The target is restriction endonuclease subunit S from Streptococcus, possibly a single domain of it: MNWVQTTLNYIGIISTGNTPSKNSPENYGGEIPFYKPADLLQGELYNATEYLSVLGNTKSRKIKAGSILINGIGNIGIAGIVRVNGAFNQQMHGIEVFNFVNSKFLLLAIQSDFVQKQFKNNTSSTTIPILNKTRFSQTIINFPGIRTQKLIITKAEKLFEKVSQFPE

The starting design is a minibinder of 63 residues: MISFQQLVDRGGEKKVQEILKELAEEYKEKYKKKKKKGKSEKSREDYTLFLIILNMLFLIPIQ

Predicted structure:
């Protein structure tokens, strides 16, 4: 199995969200998901707590299904997989992955101790922690070929199911 | 399908790690038995993938 060490910047297109003006209520109330950090708790993001109109979406940072969203302000490192095309707010970074990246594998890798420690080490020591886009983009990841990514995810999901069967 | 994060939220990272280590020993014993019978290739692959997952999630070398 051939693994390469790389950074997030080389495995997808990284962007930071924004918030269409709330002073213009016509930007909201449609069917376009507007993802916020609380939505990441779903793990796989089929819904959002707030939605944009078509007009609001013309002013948004867009994100495609299959991308990873990660919280960059406050509870740094909480992440989820986008399942419905939408938009996302300024607290989060997104990775629109290239075709050699399995999104479930990348989510698992992001949740690892190796990556989470890097996030903590690269977070500002202010009253509210911030992981900026540049430091997020430079996060080191060890990355295998797509077949190995799929094998790892298949095995991991089976193992997690077995662990779930243990008492409390 | 349950995720790693859901497991950690339920029982804590230490508990999940302990259970995974116990399962790793079961896979190791399965591989040893099949190696003695000359039927080890799939069992070796399963054990190897398990070690990779543990190292990736916890940075724990399992020898």
């Amino acid at each position: 199995m051939n693994w390469v060490q790389t950074t997030l910047n080389y495995i997808g297109i990284i962007s930071t969200g924004n918030t269409p003006s709330k002073n213009s209520p016509e930007n909201y109330g449609g069917e376009i998901p507007f993802y916020k950090p609380a939505d990441l708790l779903q793990g796989e993001l089929y819904n959002a707590t707030e939605y944009l109109s078509v007009l609001g979406n013309t002013k948004s940072r867009k994100i495609k299904a299959g991308s990873i969203l990660i919280n960059g302000i406050g509870n740094i490192g909480i992440a989820g997989i986008v399942r419905v095309n939408g938009a996302f707010n300024q607290q989060m970074h997104g990775i629109e992955v290239f075709n050699f990246v399995n999104s479930k594998f990348l989510l698992l890798a992001i949740q690892s101790d190796f990556v989470q420690k890097q996030f903590k080490n690269n977070t500002s020591s202010t009253t509210i922690p911030i992981l900026n886009k540049t430091r997020f983009s430079q996060t080191i990841i060890n990355f295998p070929g797509i077949r190995t990514q799929k094998l790892i995810i298949t095995k991991a999901e089976k193992l997690f199911e077995k662990v779930s069967q243990f008492p409390e | 399908m349950i995720s790693f994060q859901q497991l950690v939220d339920r029982g804590g990272e230490k508990k999940v790690q302990e259970i995974l280590k116990e399962l790793a020993e079961e896979y190791k014993e399965k591989y040893k038995k099949k190696k003695k019978k000359g039927k080890s290739e799939k069992s070796r692959e399963d054990y190897t993938l398990f070690l990779i997952i543990l190292n990736m999630l916890f940075l724990i070398p399992i020898q």

The site is mostly helical. One target helix supplies a stripe of nonpolar side chains, including Ile152, Leu159, Phe160 and Val163, with Lys155 and Lys162 alongside. Target Trp3, Phe105 and Leu108 extend this surface, and a loop carrying Phe166 and Glu168 follows the helix. All structures and binding effects described here are computed, and none is measured. Each trial mutates the binder, working from the best design so far.

The first trial is Phe4Val, in the binder's first helix, where the phenylalanine rests against target Phe160. Engineered into the starting design, the mutation greatly loosens predicted binding and is dropped. The variant has no reliably modelled position on the target. A short, branched valine probably cannot replace the broad contact between two aromatic rings.

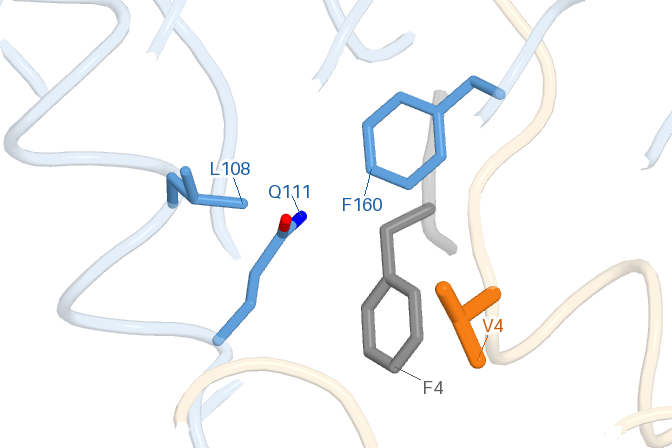
Phe4Val is shown near target Leu108, Gln111 and Phe160, with the old side chain in gray, the new one in orange and target residues in blue. Dashes in these pictures mark polar contacts in a single prediction; only those that persist from model to model count as bonds in the text.

Phe4Leu + Leu7Met changes two neighbors of target Phe160, of which binder Leu7 also meets target Val163 and Ser164. Where these mutations are made, predicted affinity falls steeply, and neither is kept. No dependable complex emerges. Both replacements are hydrophobic, which suggests that this patch needs a particular shape as well, though the two effects cannot be separated.

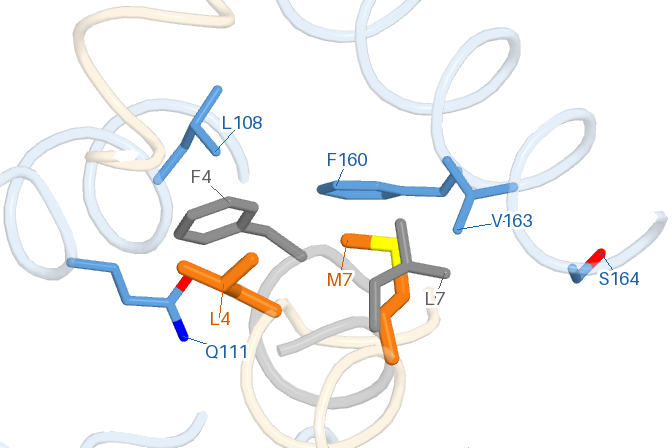
Phe4Leu + Leu7Met is shown with target Leu108, Gln111, Phe160, Val163 and Ser164.

Ile52Asp alters the binder's third helix, where the isoleucine lies against target Trp3 and Ile152. It is expected to weaken binding severely, so isoleucine stays. The bound arrangement becomes uncertain. A likely cause is the cost of stripping water from a carboxylate and setting it between nonpolar side chains.

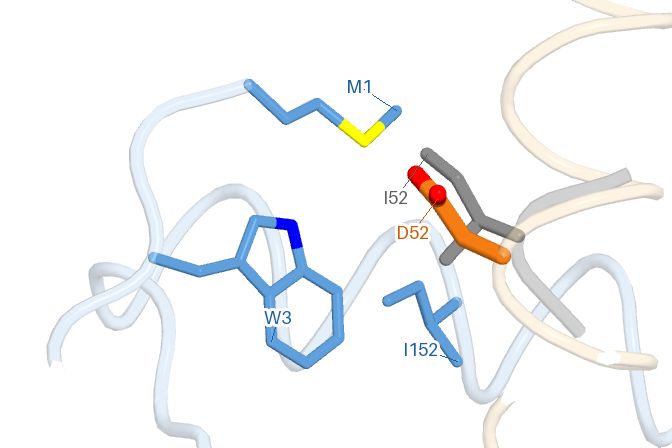
Ile52Asp is shown with target Met1, Trp3 and Ile152.

Here Leu49Phe is examined, at a leucine that contacts target Met1 and Lys155. Predicted binding is greatly diminished, and the mutation is set aside. There is no trustworthy structure to inspect, but a rigid ring may be too bulky for the space that leucine fills.

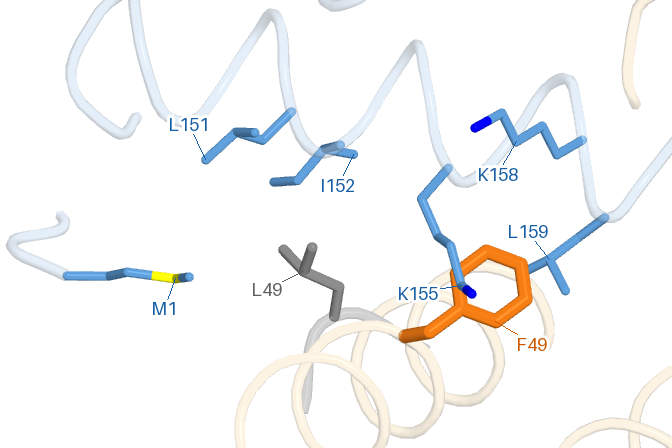
Leu49Phe is laid onto the earlier design's pose, near target Met1, Leu151, Ile152 and Lys155.

Glu29Gln removes a charge from the binder's second helix, at a residue with no lasting target contact. After this mutation, the binder is predicted to hold on about as tightly as the best design so far, which stays unchanged. Glutamine makes no lasting contact either, so the charge here probably matters little to the interface.

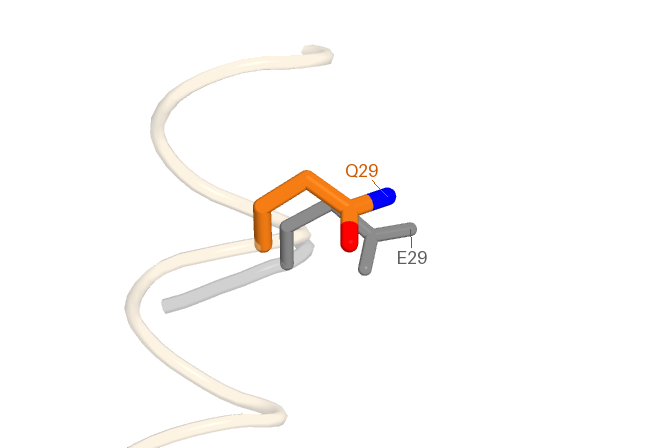
Glu29Gln is shown with no target residue close enough to be drawn.

Leu7Val + Asp46Glu shortens the leucine that meets target Phe160, Val163 and Ser164, and lengthens an aspartate that grazes target Lys155. Computed binding places the pair far below the best design so far, and it is discarded. The binder cannot be placed with confidence. Lost nonpolar reach at position 7 is a plausible reason, although the glutamate could contribute.

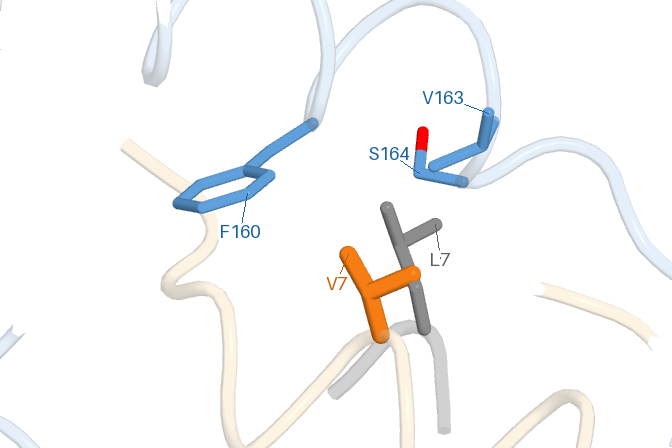
Leu7Val is shown with target Phe160, Val163 and Ser164.

Phe4Gln + Leu23Met replaces the ring beside target Phe160 and a leucine in light contact with target Lys162 and Val163. Built into the best design so far, these mutations sharply loosen predicted binding and are not retained. No clear binding mode remains. The methionine's share is unknown, but every variant lacking binder Phe4 has fared badly, which points to a need for its ring.

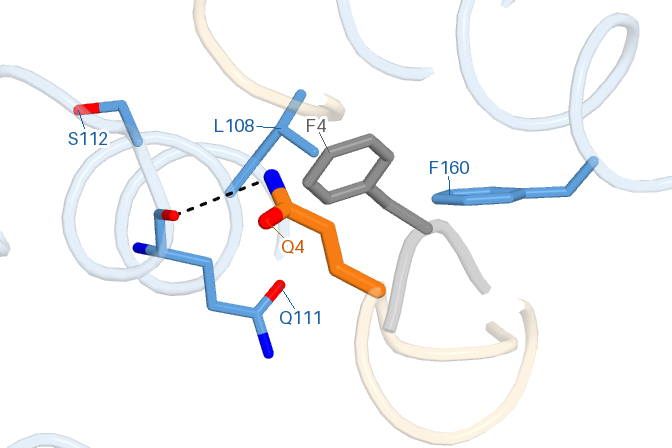
Phe4Gln is shown with target Leu108, Gln111, Ser112 and Phe160.

Glu45Leu changes a glutamate in the binder's third helix that only brushes target Leu151. Where it is made, predicted affinity climbs, and the variant becomes the best design so far. The leucine has no persistent target contact, and the differences appear elsewhere. Binder Asp46 forms a salt bridge with target Lys155, binder Leu49 reaches target Ile152, and binder Gln6 hydrogen bonds to the backbone of target Gln42. Binder Leu59 loses its contact with target Phe114. The benefit is probably indirect: leucine suits a helix, and removing a negative charge next to Asp46 may help this stretch settle against the target.

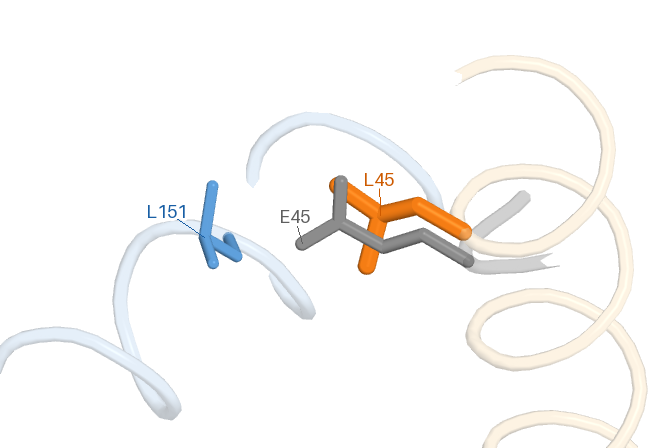
Glu45Leu is shown with target Leu151.

Leu7Pro, made with Leu45 now in place, returns to the binder residue that sits against target Phe160, Val163 and Ser164. It is expected to weaken binding drastically, and leucine is kept. The modelled complex is unreliable. Proline lacks the backbone hydrogen that a helix uses for bonding, so it probably distorts the first helix while also giving up leucine's reach.

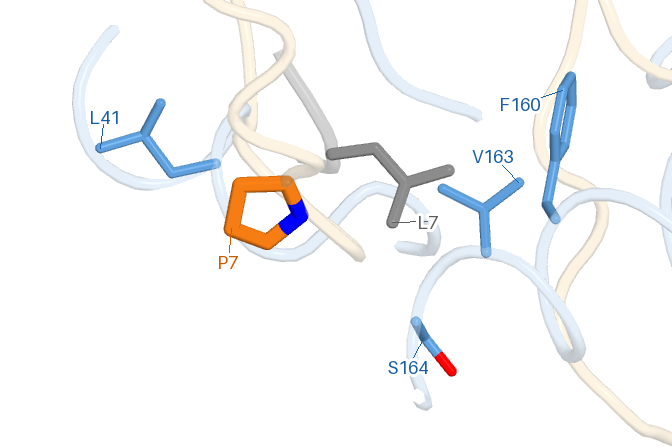
Leu7Pro is laid onto the earlier design's pose, near target Leu41, Phe160, Val163 and Ser164.

Here Phe50Val is examined, at a ring in the binder's third helix that leans on target Leu159. Predicted binding is greatly enhanced, and the mutation is carried forward. Valine keeps the Leu159 contact and adds one with target Lys155. Binder Leu23 now fits against target Leu159 and Lys162, and binder Asp46 lies closer along Lys155, while binder Tyr27 gives up its packing against Lys155 and Leu159. The phenylalanine may have been crowding this region, with a smaller side chain letting its neighbors close in.

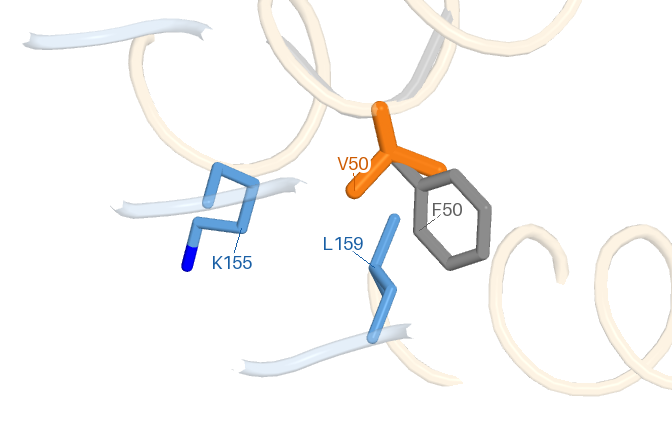
Phe50Val is shown with target Lys155 and Leu159.

Ile2Val + Glu22Gln trims a binder loop residue touching target Phe160 and Ser164, and neutralizes a glutamate that skims target Phe166. After these mutations, the modelled binder holds on about as tightly as the best design so far, and neither is adopted. Valine keeps both of isoleucine's partners, and glutamine settles against Phe166. The extra methyl group at position 2 seems dispensable, unless the two effects cancel.

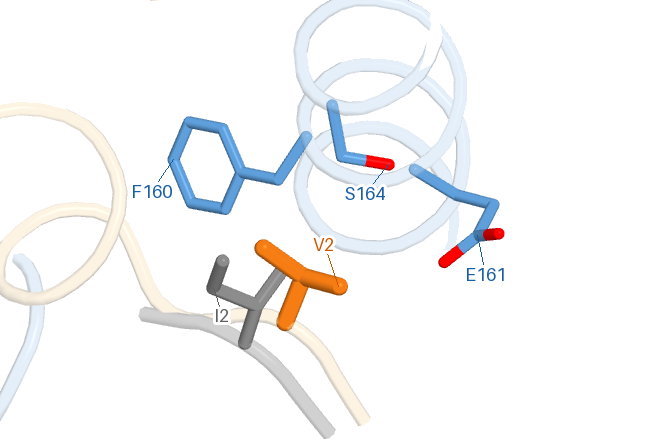
Ile2Val is shown with target Phe160, Glu161 and Ser164.

Glu22Leu changes only that glutamate, on the binder's second helix at the fringe of target Phe166. Computed binding puts it level with the best design so far, so glutamate remains. Leucine does make contact with the ring, but a contact at the rim of the site may bury too little surface to matter.

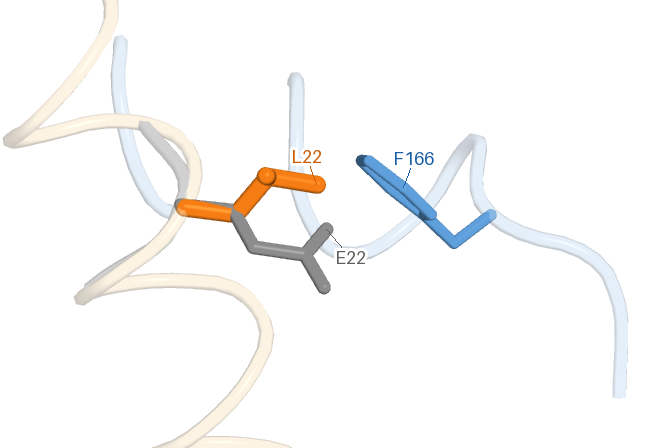
Glu22Leu is shown with target Phe166.

Glu22Ile puts a beta-branched side chain in place of the same glutamate and its faint contact with target Phe166. Engineered into the best design so far, it preserves predicted binding and is not taken up. Isoleucine forms no stable contact. Charged, polar and nonpolar residues perform alike here, suggesting that position 22 contributes little.

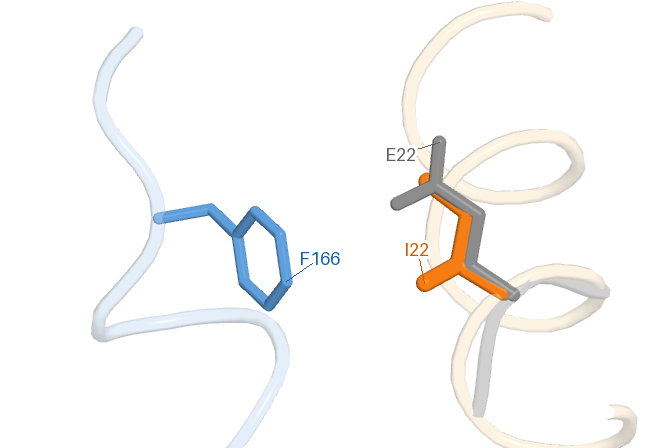
Glu22Ile is shown with target Phe166.

Leu49Asp replaces a leucine that by now nestles against target Leu151, Ile152 and Lys155. Where it is made, predicted affinity drops steeply, and the mutation is rejected. No convincing bound structure results. Although an aspartate might pair with the lysine, it cannot cover the nonpolar surface around it. Together with the phenylalanine result, this suggests that position 49 needs a hydrophobic side chain of moderate size.

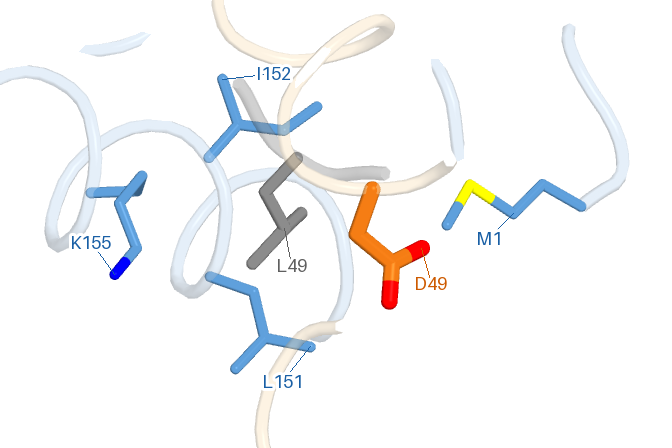
Leu49Asp is laid onto the earlier design's pose, near target Met1, Leu151, Ile152 and Lys155.

Val50Tyr exchanges the valine lying against target Lys155 and Leu159 for an aromatic residue. It is expected to weaken binding greatly, so valine stays. The variant's placement is too uncertain to read contacts from. Tyrosine probably restores the crowding inferred for phenylalanine and adds a hydroxyl that is costly to bury.

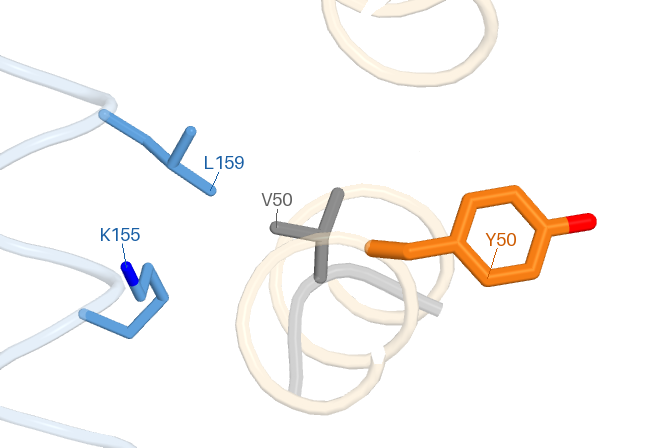
Val50Tyr is laid onto the earlier design's pose, near target Lys155 and Leu159.

Here Val16Thr is examined, at a valine in the binder's second helix that just reaches target Val163. Predicted binding is essentially unaffected, and the best design so far stands. Threonine keeps the same glancing contact, while binder Tyr27 loses its hydrogen bond to target Lys155. The similar shapes of valine and threonine likely explain the tolerance.

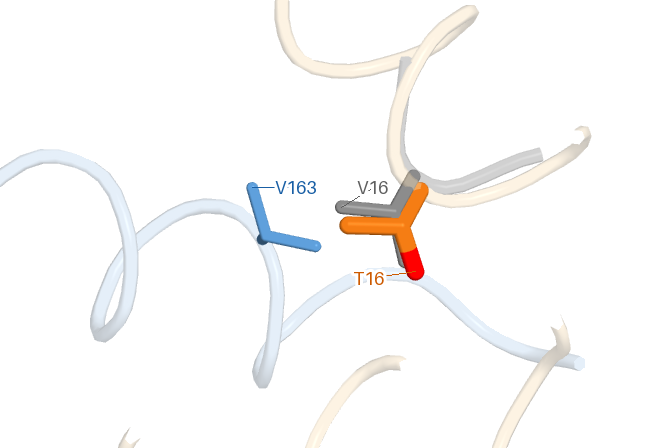
Val16Thr is shown with target Val163.

Ser3Arg + Phe58Tyr changes a loop serine in slight contact with target Gln111 and Phe160, and a third-helix phenylalanine that grazes target Asp113. After these mutations, the binder is predicted to hold on far more loosely than the best design so far, and both are dropped. Neither new residue keeps a steady contact. Binder Arg10 gains a salt bridge with target Glu168, binder Val16 meets target Val163, and binder Glu13 is no longer near the like charge of target Asp113. Meanwhile, binder Ile2 leaves target Ser164 and binder Leu20 leaves target Leu159. These mixed changes do not explain so large a loss, and neither mutation can be singled out.

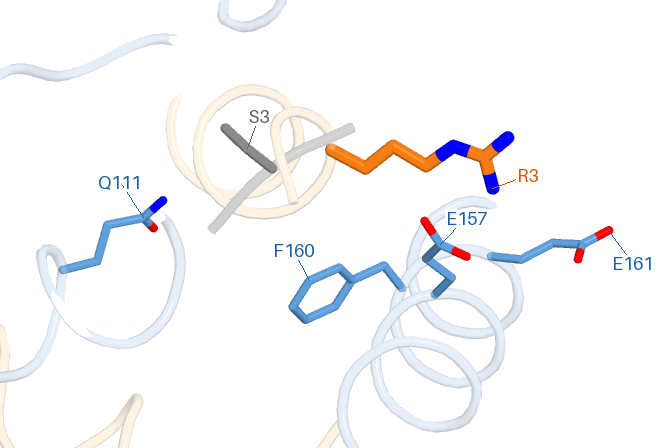
Ser3Arg is shown with target Gln111, Glu157, Phe160 and Glu161.

Leu23Ile moves the branch point of a side chain that contacts target Leu159 and Lys162. Computed binding places it level with the best design so far, and leucine is retained. Isoleucine keeps only the Lys162 contact, while binder Lys15 comes to rest against target Glu168. Position 23 appears to allow some variation in shape.

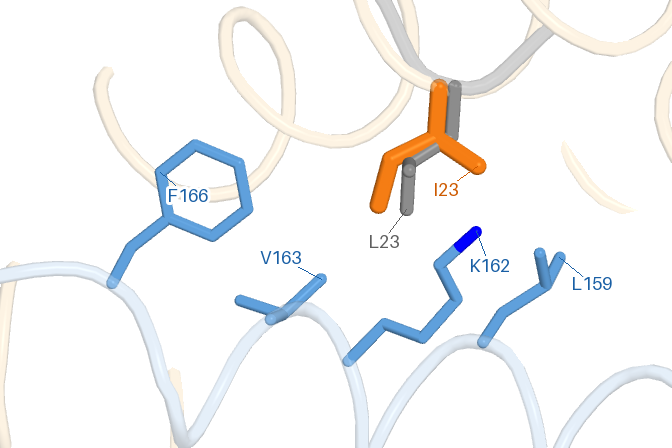
Leu23Ile is shown with target Leu159, Lys162, Val163 and Phe166.

Ser3Thr + Gly11Phe alters the serine that brushes target Gln111 and Phe160, and a first-helix glycine that scarcely reaches target Glu168. Engineered into the best design so far, the pair tightens predicted binding and is kept. Threonine makes only light contacts, with target Gly43, Leu107, Gln111 and Phe160. Phenylalanine spreads across target Val163, Ser164, Phe166 and Glu168. The backbone of binder Met1 gains a hydrogen bond to target Glu44, and binder Gln6 gains one to the backbone of target Leu41. Binder Ile2 shifts from target Ser164 to Glu161, and binder Glu13 no longer sits close to target Asp113. The ring plausibly covers surface that glycine left open, but neither mutation is tested alone, so the gain belongs to the pair.

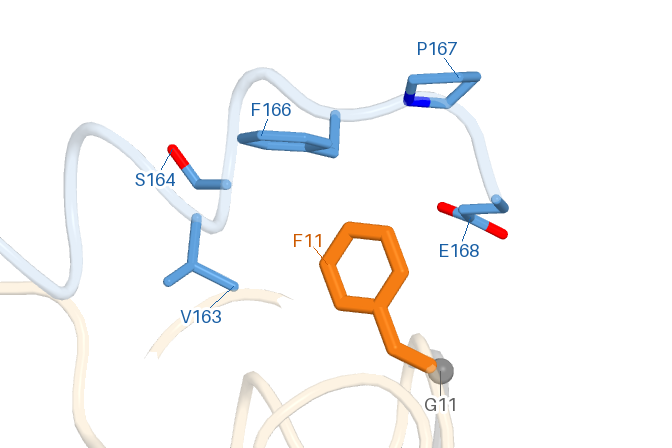
Gly11Phe is shown with target Val163, Ser164, Phe166, Pro167 and Glu168.

The best design overall carries Ser3Thr + Gly11Phe + Glu45Leu + Phe50Val. Its interface is modelled with confidence, and it is predicted to bind far better than the starting design. Its sequence is: MITFQQLVDRFGEKKVQEILKELAEEYKEKYKKKKKKGKSEKSRLDYTLVLIILNMLFLIPIQ

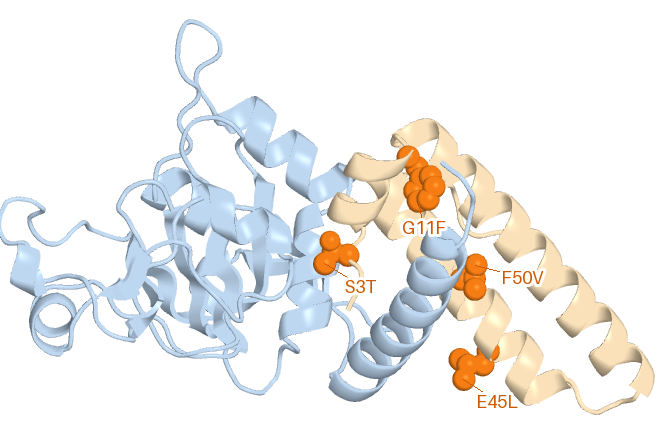
The whole final complex is shown with the target in pale blue, the binder in pale orange and the side chains that differ from the start as orange spheres.

The predictions favor a binder that covers this target's nonpolar stripe with side chains of closely matched size. Around target Phe160 and Val163, they favor phenylalanine at binder position 4 and leucine at 7. Phenylalanine at 11, introduced together with threonine at 3, extends the cover toward target Phe166. On the binder's third helix, they favor leucine at 49 against target Leu151 and Ile152, a small valine at 50 against target Lys155 and Leu159, and a nonpolar residue such as isoleucine at 52 against target Trp3. Leucine is preferred to glutamate at 45, next to the salt bridge between binder Asp46 and target Lys155. Binder Ile53, Met56 and Leu57 also line the modelled interface, though no trial tests them.

Binder positions 2, 16, 22, 23 and 29 accept the substitutions tried without a predicted gain. The changes to avoid, by these predictions, are a negative charge at 49 or 52, an aromatic ring at 49 or 50, proline at 7, loss of the ring at 4, and arginine at 3 combined with tyrosine at 58.